Antibody Fv variants against a bacterial transcription elongation factor

The antibody covered a surface of strands, loops and a short stretch of helix on a transcription elongation factor from Pseudomonadota. Phenylalanine, isoleucine and valine side chains lay there alongside arginines, glutamates and small polar residues. Every structure and outcome described here was computed, and none was measured at the bench.

Target sequence, possibly a single domain of the protein: MIDKSHLRETMLALTEAELAQAHESYERFLAEARLDRSETVEKGQQAQAESAAELAHAFDDLEHKAEAKIEALKSLDFGPKTEVEPGAAVRFGDRFIVIGVSTNEFTCQGHSFVGVSPSAPIYTAIEGKVAGETCEFRGREIHIQEVF

Starting Fv: VH: EVQLQESGPSLVKPSQTLSLTCSVTGDSITSNVWSWIRKFPGNKLEYMGYIEYSGSTYYHPSLKSRISITRDTSKNQYYLQLNSVTTEDTATYYCARDDGEYWGQGTSVTVSS VL: DIVLTQSPATLSVTPGDSVSLSCRASQSIEIELHWYQQKSHESPRLLIKYTFIRESGIPSRFSGSGSGTDFTLSINSVETEDFGMYFCQQDNSDPLTFGGGTKLEIK

Numbering is sequential along each chain and follows no antibody scheme. Binder residues are marked heavy or light, and all others belong to the target. Each mutant was made from, and compared with, the best design up to that point, called the baseline.

The light Gln89Asp mutant was predicted to lose affinity for the target. In the baseline, this CDR-L3 glutamine hydrogen-bonded to Arg140. Aspartate can pair with arginine, but it is shorter than glutamine and may have lacked the reach. The mutant complex could not be modelled with confidence, so that explanation remained a guess.

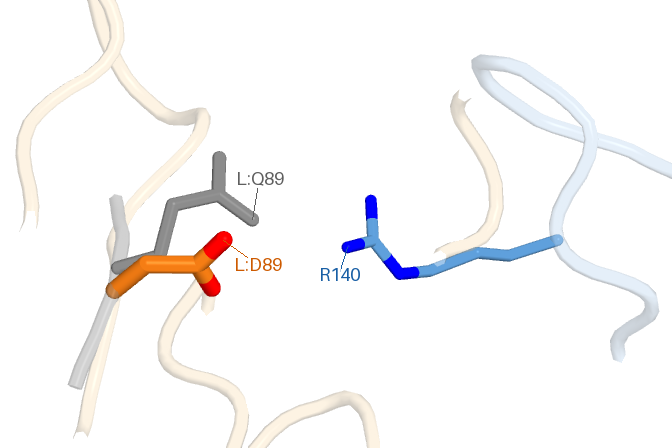
Light Gln89Asp beside target Arg140, with the old side chain in gray, the new one in orange and the target in blue. Each close-up shows one of several predicted models, with close polar atoms joined by dashes; some don't hold up in repeat predictions, and the text doesn't count them.

According to the structural model, light Phe52Val greatly decreased binding. The phenylalanine, in CDR-L2, had rested against Phe92, Arg95 and Ile97. No reliable placement emerged for the mutant, but valine was probably too small to cover this largely nonpolar patch.

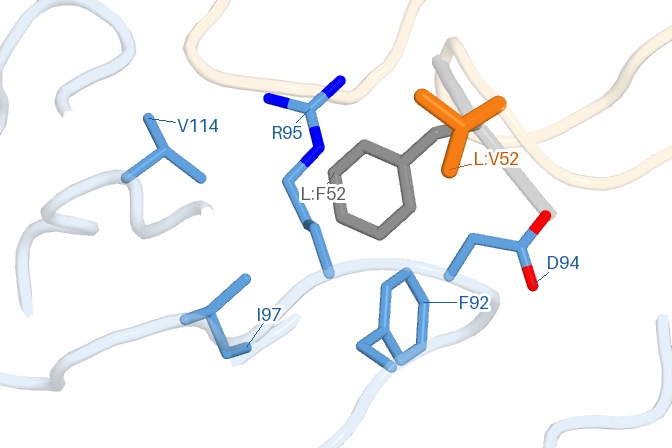
Light Phe52Val with target Phe92, Arg95, Ile97 and Val114.

When light His34Tyr + light Leu96Glu was introduced into the baseline, predicted binding declined. The CDR-L1 histidine had lain against Arg140, and the CDR-L3 leucine against Arg138. The new interface was too uncertain to show whether the glutamate found an arginine partner, and the loss could not be assigned to either replacement.

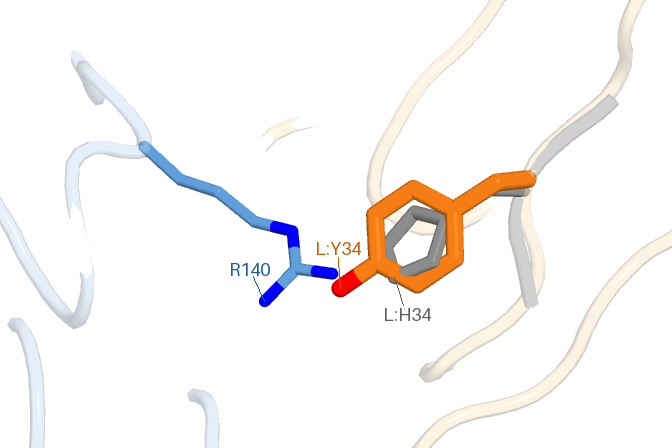
Light His34Tyr next to target Arg140.

All told, the heavy Tyr50Trp + light Glu32Ile mutant was computed to bind far more weakly. Heavy Tyr50, in CDR-H2, had only grazed Arg138. Light Glu32, in CDR-L1, had contacted Pro121 and Ile122 and hydrogen-bonded to the Ile122 backbone. An isoleucine side chain cannot make that bond, but with paired replacements and no dependable structure, the cause stayed open.

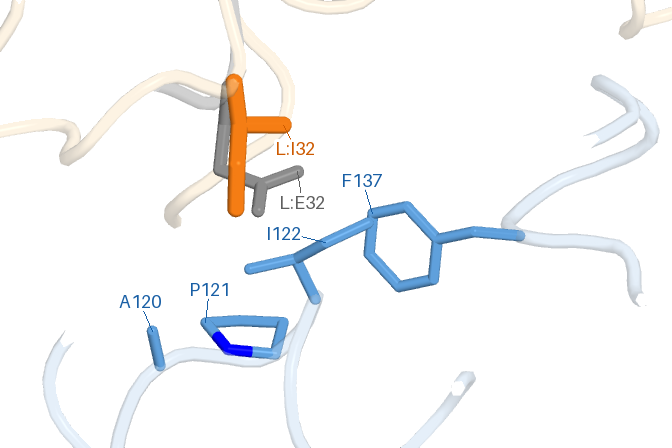
Light Glu32Ile with target Ala120, Pro121, Ile122 and Phe137.

For light His34Asp + light Lys49Arg, modelled binding deteriorated sharply relative to the baseline. Both original side chains had touched Arg140, and the lysine, a framework residue, had also hydrogen-bonded to the Glu141 backbone. Changing shape and charge together may have disturbed the fit around Arg140, although the mutant's own contacts could not be established.

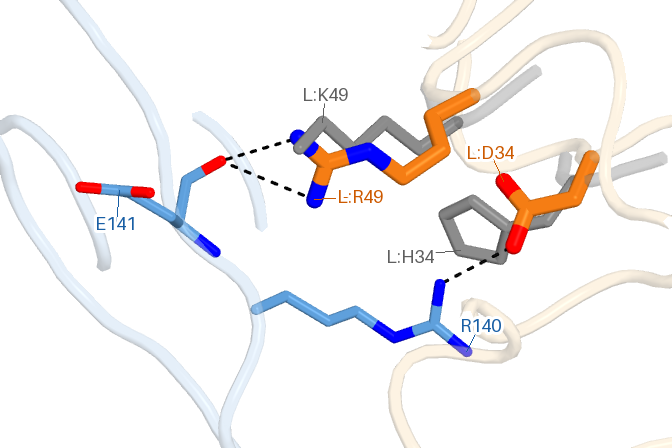
Light His34Asp + light Lys49Arg near target Arg140 and Glu141.

The light Glu30Ala + light Phe52Tyr mutant was expected to lose a great deal of affinity. Light Glu30, in CDR-L1, had hydrogen-bonded to Ser102 and Ser117 and touched Ala120. Alanine removed its polar group, while tyrosine added a hydroxyl to the ring that had faced Phe92, Arg95 and Ile97. Either could have been costly, and the model gave no trustworthy arrangement to inspect. The starting design remained the baseline.

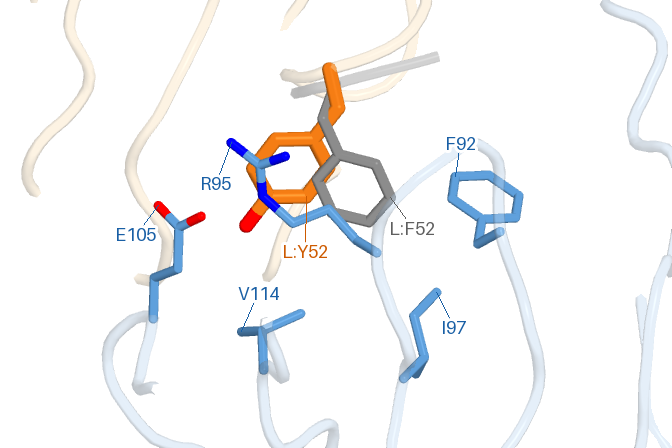
Light Phe52Tyr with target Phe92, Arg95, Ile97, Glu105 and Val114.

In the structural model, light Tyr50Met decreased binding. This CDR-L2 tyrosine had spanned Ile122, Arg140 and Ile142. Methionine kept Ile122 and reached Phe137 but let go of Arg140 and Ile142. Nearby, light Glu32 also met Phe137, and light Glu30 lost its hydrogen bond to Ser117. A broad ring seemed to bridge the target's helix and strand better than a narrow, flexible chain.

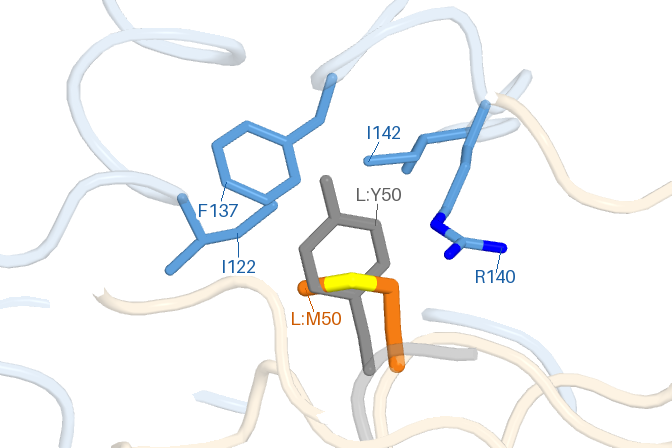
Light Tyr50Met among target Ile122, Phe137, Arg140 and Ile142.

When light Phe52Trp was introduced, predicted binding improved greatly. Tryptophan retained the contacts with Phe92, Arg95 and Ile97, extended to Val114, and hydrogen-bonded to the Phe92 backbone. Light Ile31 and light Tyr50 also settled against Phe92, though light Glu30 lost its bond to Ser117. The indole probably suited this patch because it combines a wider nonpolar face with an NH donor, which phenylalanine lacks. This mutant became the baseline.

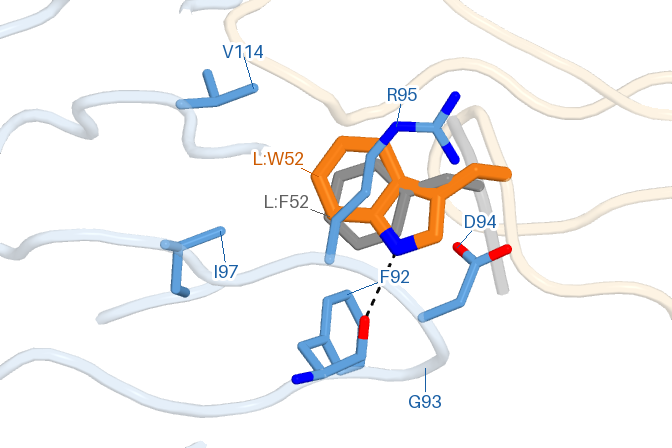
Light Phe52Trp with target Phe92, Arg95, Ile97 and Val114.

Overall, the light Glu32Thr mutant was computed to bind more strongly. Threonine gave up the Pro121 contact and the hydrogen bond to the Ile122 backbone, sitting against Ile122 and Phe137. Light His34 gained a hydrogen bond to Arg140, and light Tyr50 bonded to the backbones of Phe137 and Arg140, while heavy Asp98 lost its salt bridge with Arg138. A small, uncharged residue may have fitted these hydrophobic neighbours better and let the surrounding loops close in. The replacement was carried forward alongside light Trp52.

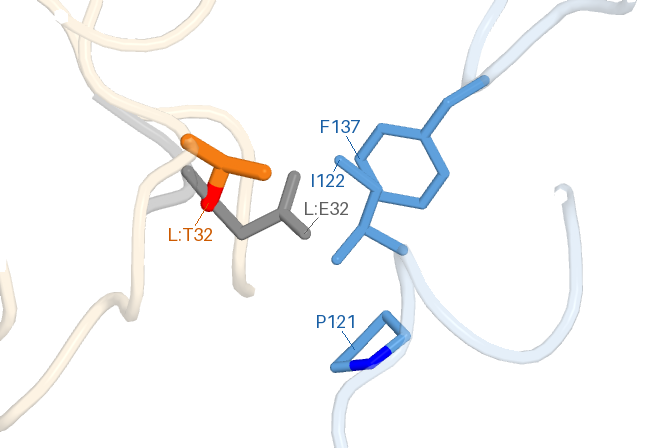
Light Glu32Thr with target Pro121, Ile122 and Phe137.

For light Thr32Trp, modelled binding fell far below that of the new baseline. Tryptophan touched Val116 and Ile122 but no longer Phe137. Light Glu30 came away from Ala120, light Ile31 came away from Ile122, and light Tyr50 lost its bond to the Phe137 backbone. New contacts from heavy Asp99 to Gly139 and from light Ser67 to Asn104 did not compensate. The bulky ring apparently displaced its neighbours.

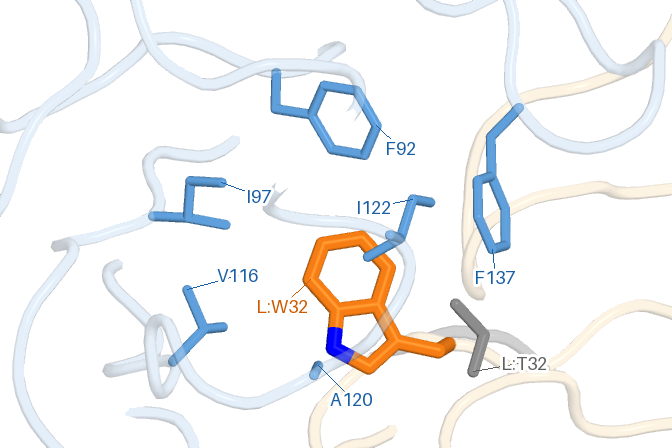
Light Thr32Trp with target Val116, Ala120, Ile122 and Phe137.

The heavy Ile29Val mutant was predicted to keep about the same affinity as the baseline. Neither side chain at this CDR-H1 position made steady contact with the target, which probably explained why trimming it mattered little. Light Lys49 lost its contact with Arg140 at no evident cost. The replacement was not kept.

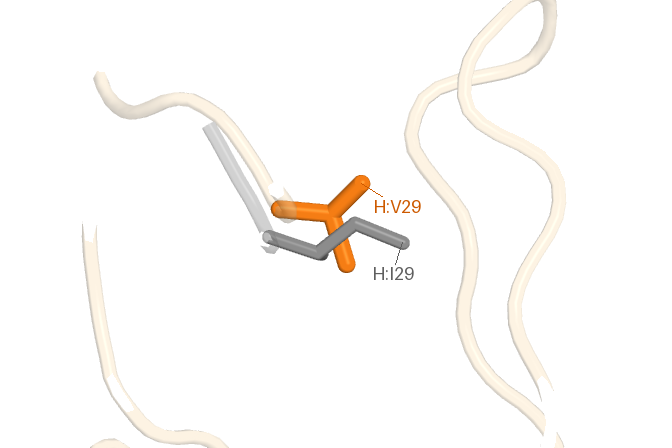
Heavy Ile29Val, with no target residue close enough to be drawn.

According to the model, the reversion light Trp52Phe greatly decreased binding. Phenylalanine held on to Arg95 and Val114 but lost Phe92, Ile97 and the backbone hydrogen bond. Light Tyr50 also parted from Phe92, and light Lys49 from Arg140. An aromatic ring alone appeared insufficient to do the work of the indole.

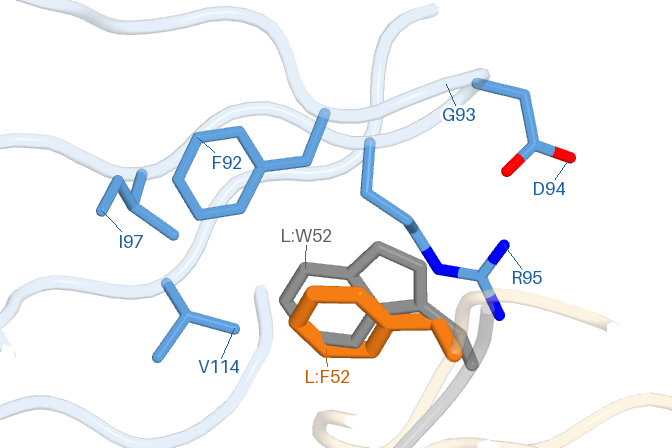
Light Trp52Phe with target Phe92, Arg95, Ile97 and Val114.

When light Trp52Ile was put into the baseline, predicted binding declined steeply. Of the tryptophan's partners, isoleucine reached only Arg95. Hydrogen bonds disappeared between light Lys49 and Glu141, light Gly64 and Arg95, and light Asp91 and Arg138, although light Glu30 picked up Val116 and light Leu96 picked up Arg138. Hydrophobicity without the broad, flat shape seemed unable to hold the interface in position.

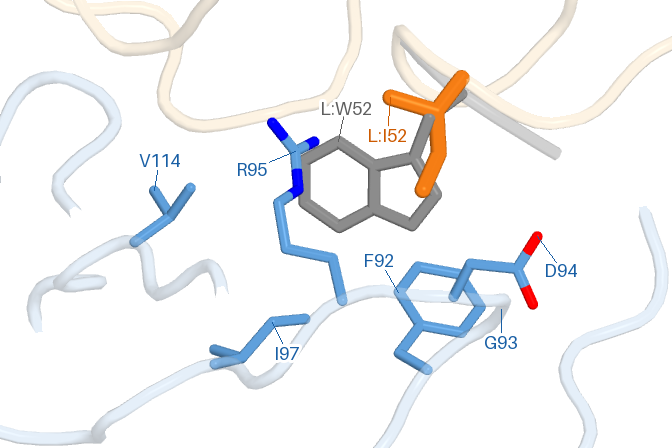
Light Trp52Ile with target Phe92, Arg95, Ile97 and Val114.

All told, the light Trp52Gln mutant was expected to bind far more weakly. Glutamine hydrogen-bonded to the backbones of Phe92 and Asp94 and lay against Arg95, but the nonpolar contacts with Phe92, Ile97 and Val114 were gone. The backbone bond to Arg95 shifted from light Gly64 to light Gly66, light Thr51 met Arg95, light Ile53 met Gly93, and light Lys49 left Arg140. Hydrogen bonding apparently could not substitute for covering the hydrophobic patch, and the baseline kept its tryptophan.

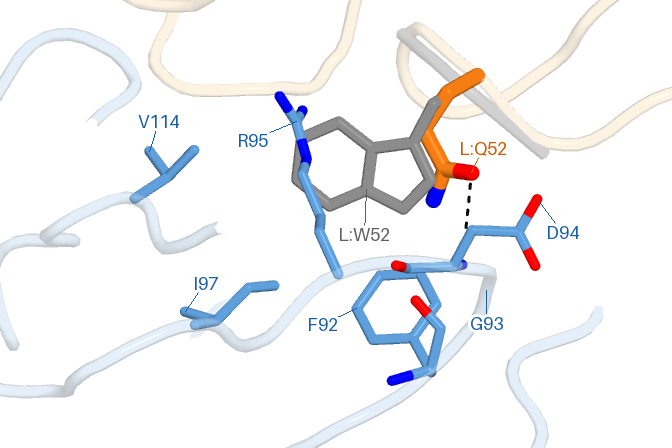
Light Trp52Gln with target Phe92, Asp94, Arg95, Ile97 and Val114.

For heavy Val33Ile + heavy Tyr53Arg, computed binding improved relative to the baseline. The CDR-H2 tyrosine had only brushed Glu136 and Gly139, whereas arginine formed a salt bridge with Glu136. In CDR-H1, valine had made no steady contact, and the longer isoleucine just reached Arg138 and Gly139. The charge pair offered a plausible explanation, but neither replacement was tested alone. Both entered the baseline.

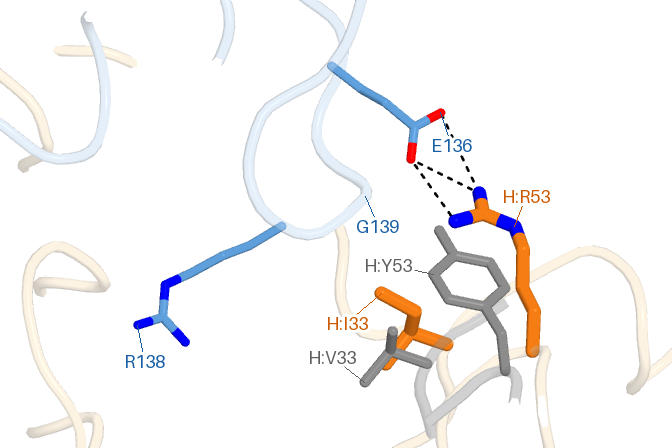
Heavy Val33Ile + heavy Tyr53Arg with target Glu136, Arg138 and Gly139.

The heavy Tyr50Trp mutant was predicted to retain roughly the baseline's affinity. Like the tyrosine, tryptophan merely skimmed Arg138, and it was not kept. This suggested that light Glu32Ile had caused the large loss when the two were paired earlier, although the baseline had changed since then.

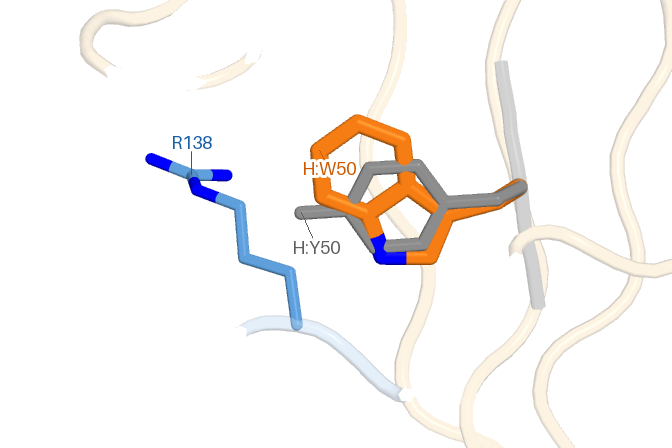
Heavy Tyr50Trp beside target Arg138.

The best design overall carried heavy Val33Ile + heavy Tyr53Arg + light Glu32Thr + light Phe52Trp. It was predicted to bind far better than the starting Fv, and its interface was modelled with confidence.

Final Fv: VH: EVQLQESGPSLVKPSQTLSLTCSVTGDSITSNIWSWIRKFPGNKLEYMGYIERSGSTYYHPSLKSRISITRDTSKNQYYLQLNSVTTEDTATYYCARDDGEYWGQGTSVTVSS VL: DIVLTQSPATLSVTPGDSVSLSCRASQSIEITLHWYQQKSHESPRLLIKYTWIRESGIPSRFSGSGSGTDFTLSINSVETEDFGMYFCQQDNSDPLTFGGGTKLEIK

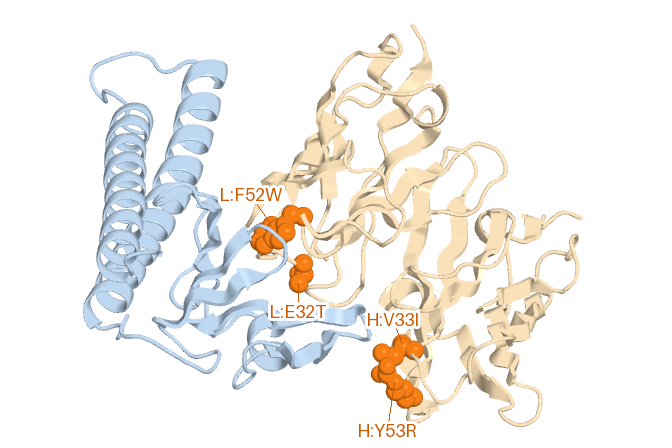
The whole final complex, with the target in pale blue, the binder in pale orange and the side chains that differ from the start as orange spheres.

The predictions favored an interface carried mainly by the light chain. The clearest preference was for tryptophan at light 52, covering Phe92, Arg95, Ile97 and Val114 while hydrogen-bonding to the target backbone. They also favored a small, neutral threonine at light 32 against Ile122 and Phe137, and a tyrosine at light 50 that supplied both a broad ring and hydrogen bonds. Around Arg140, the best design kept light His34, Lys49, Gln89 and Asp91, and light framework residues Gly64, Gly66 and Ser67 added hydrogen bonds to Arg95, Thr103 and Glu105. On the heavy chain, arginine at 53, facing Glu136, was favored together with isoleucine at 33.

The predictions argued against smaller side chains at light 52, methionine at light 50, and tryptophan or probably isoleucine at light 32. Every mutant that introduced an acidic residue at a position facing Arg138 or Arg140 also lost predicted affinity, although only light Gln89Asp was tested alone, so opposite charge by itself was a poor guide there. Conservative replacements at heavy 29 and heavy 50, which had little or no contact with the target, brought no predicted gain.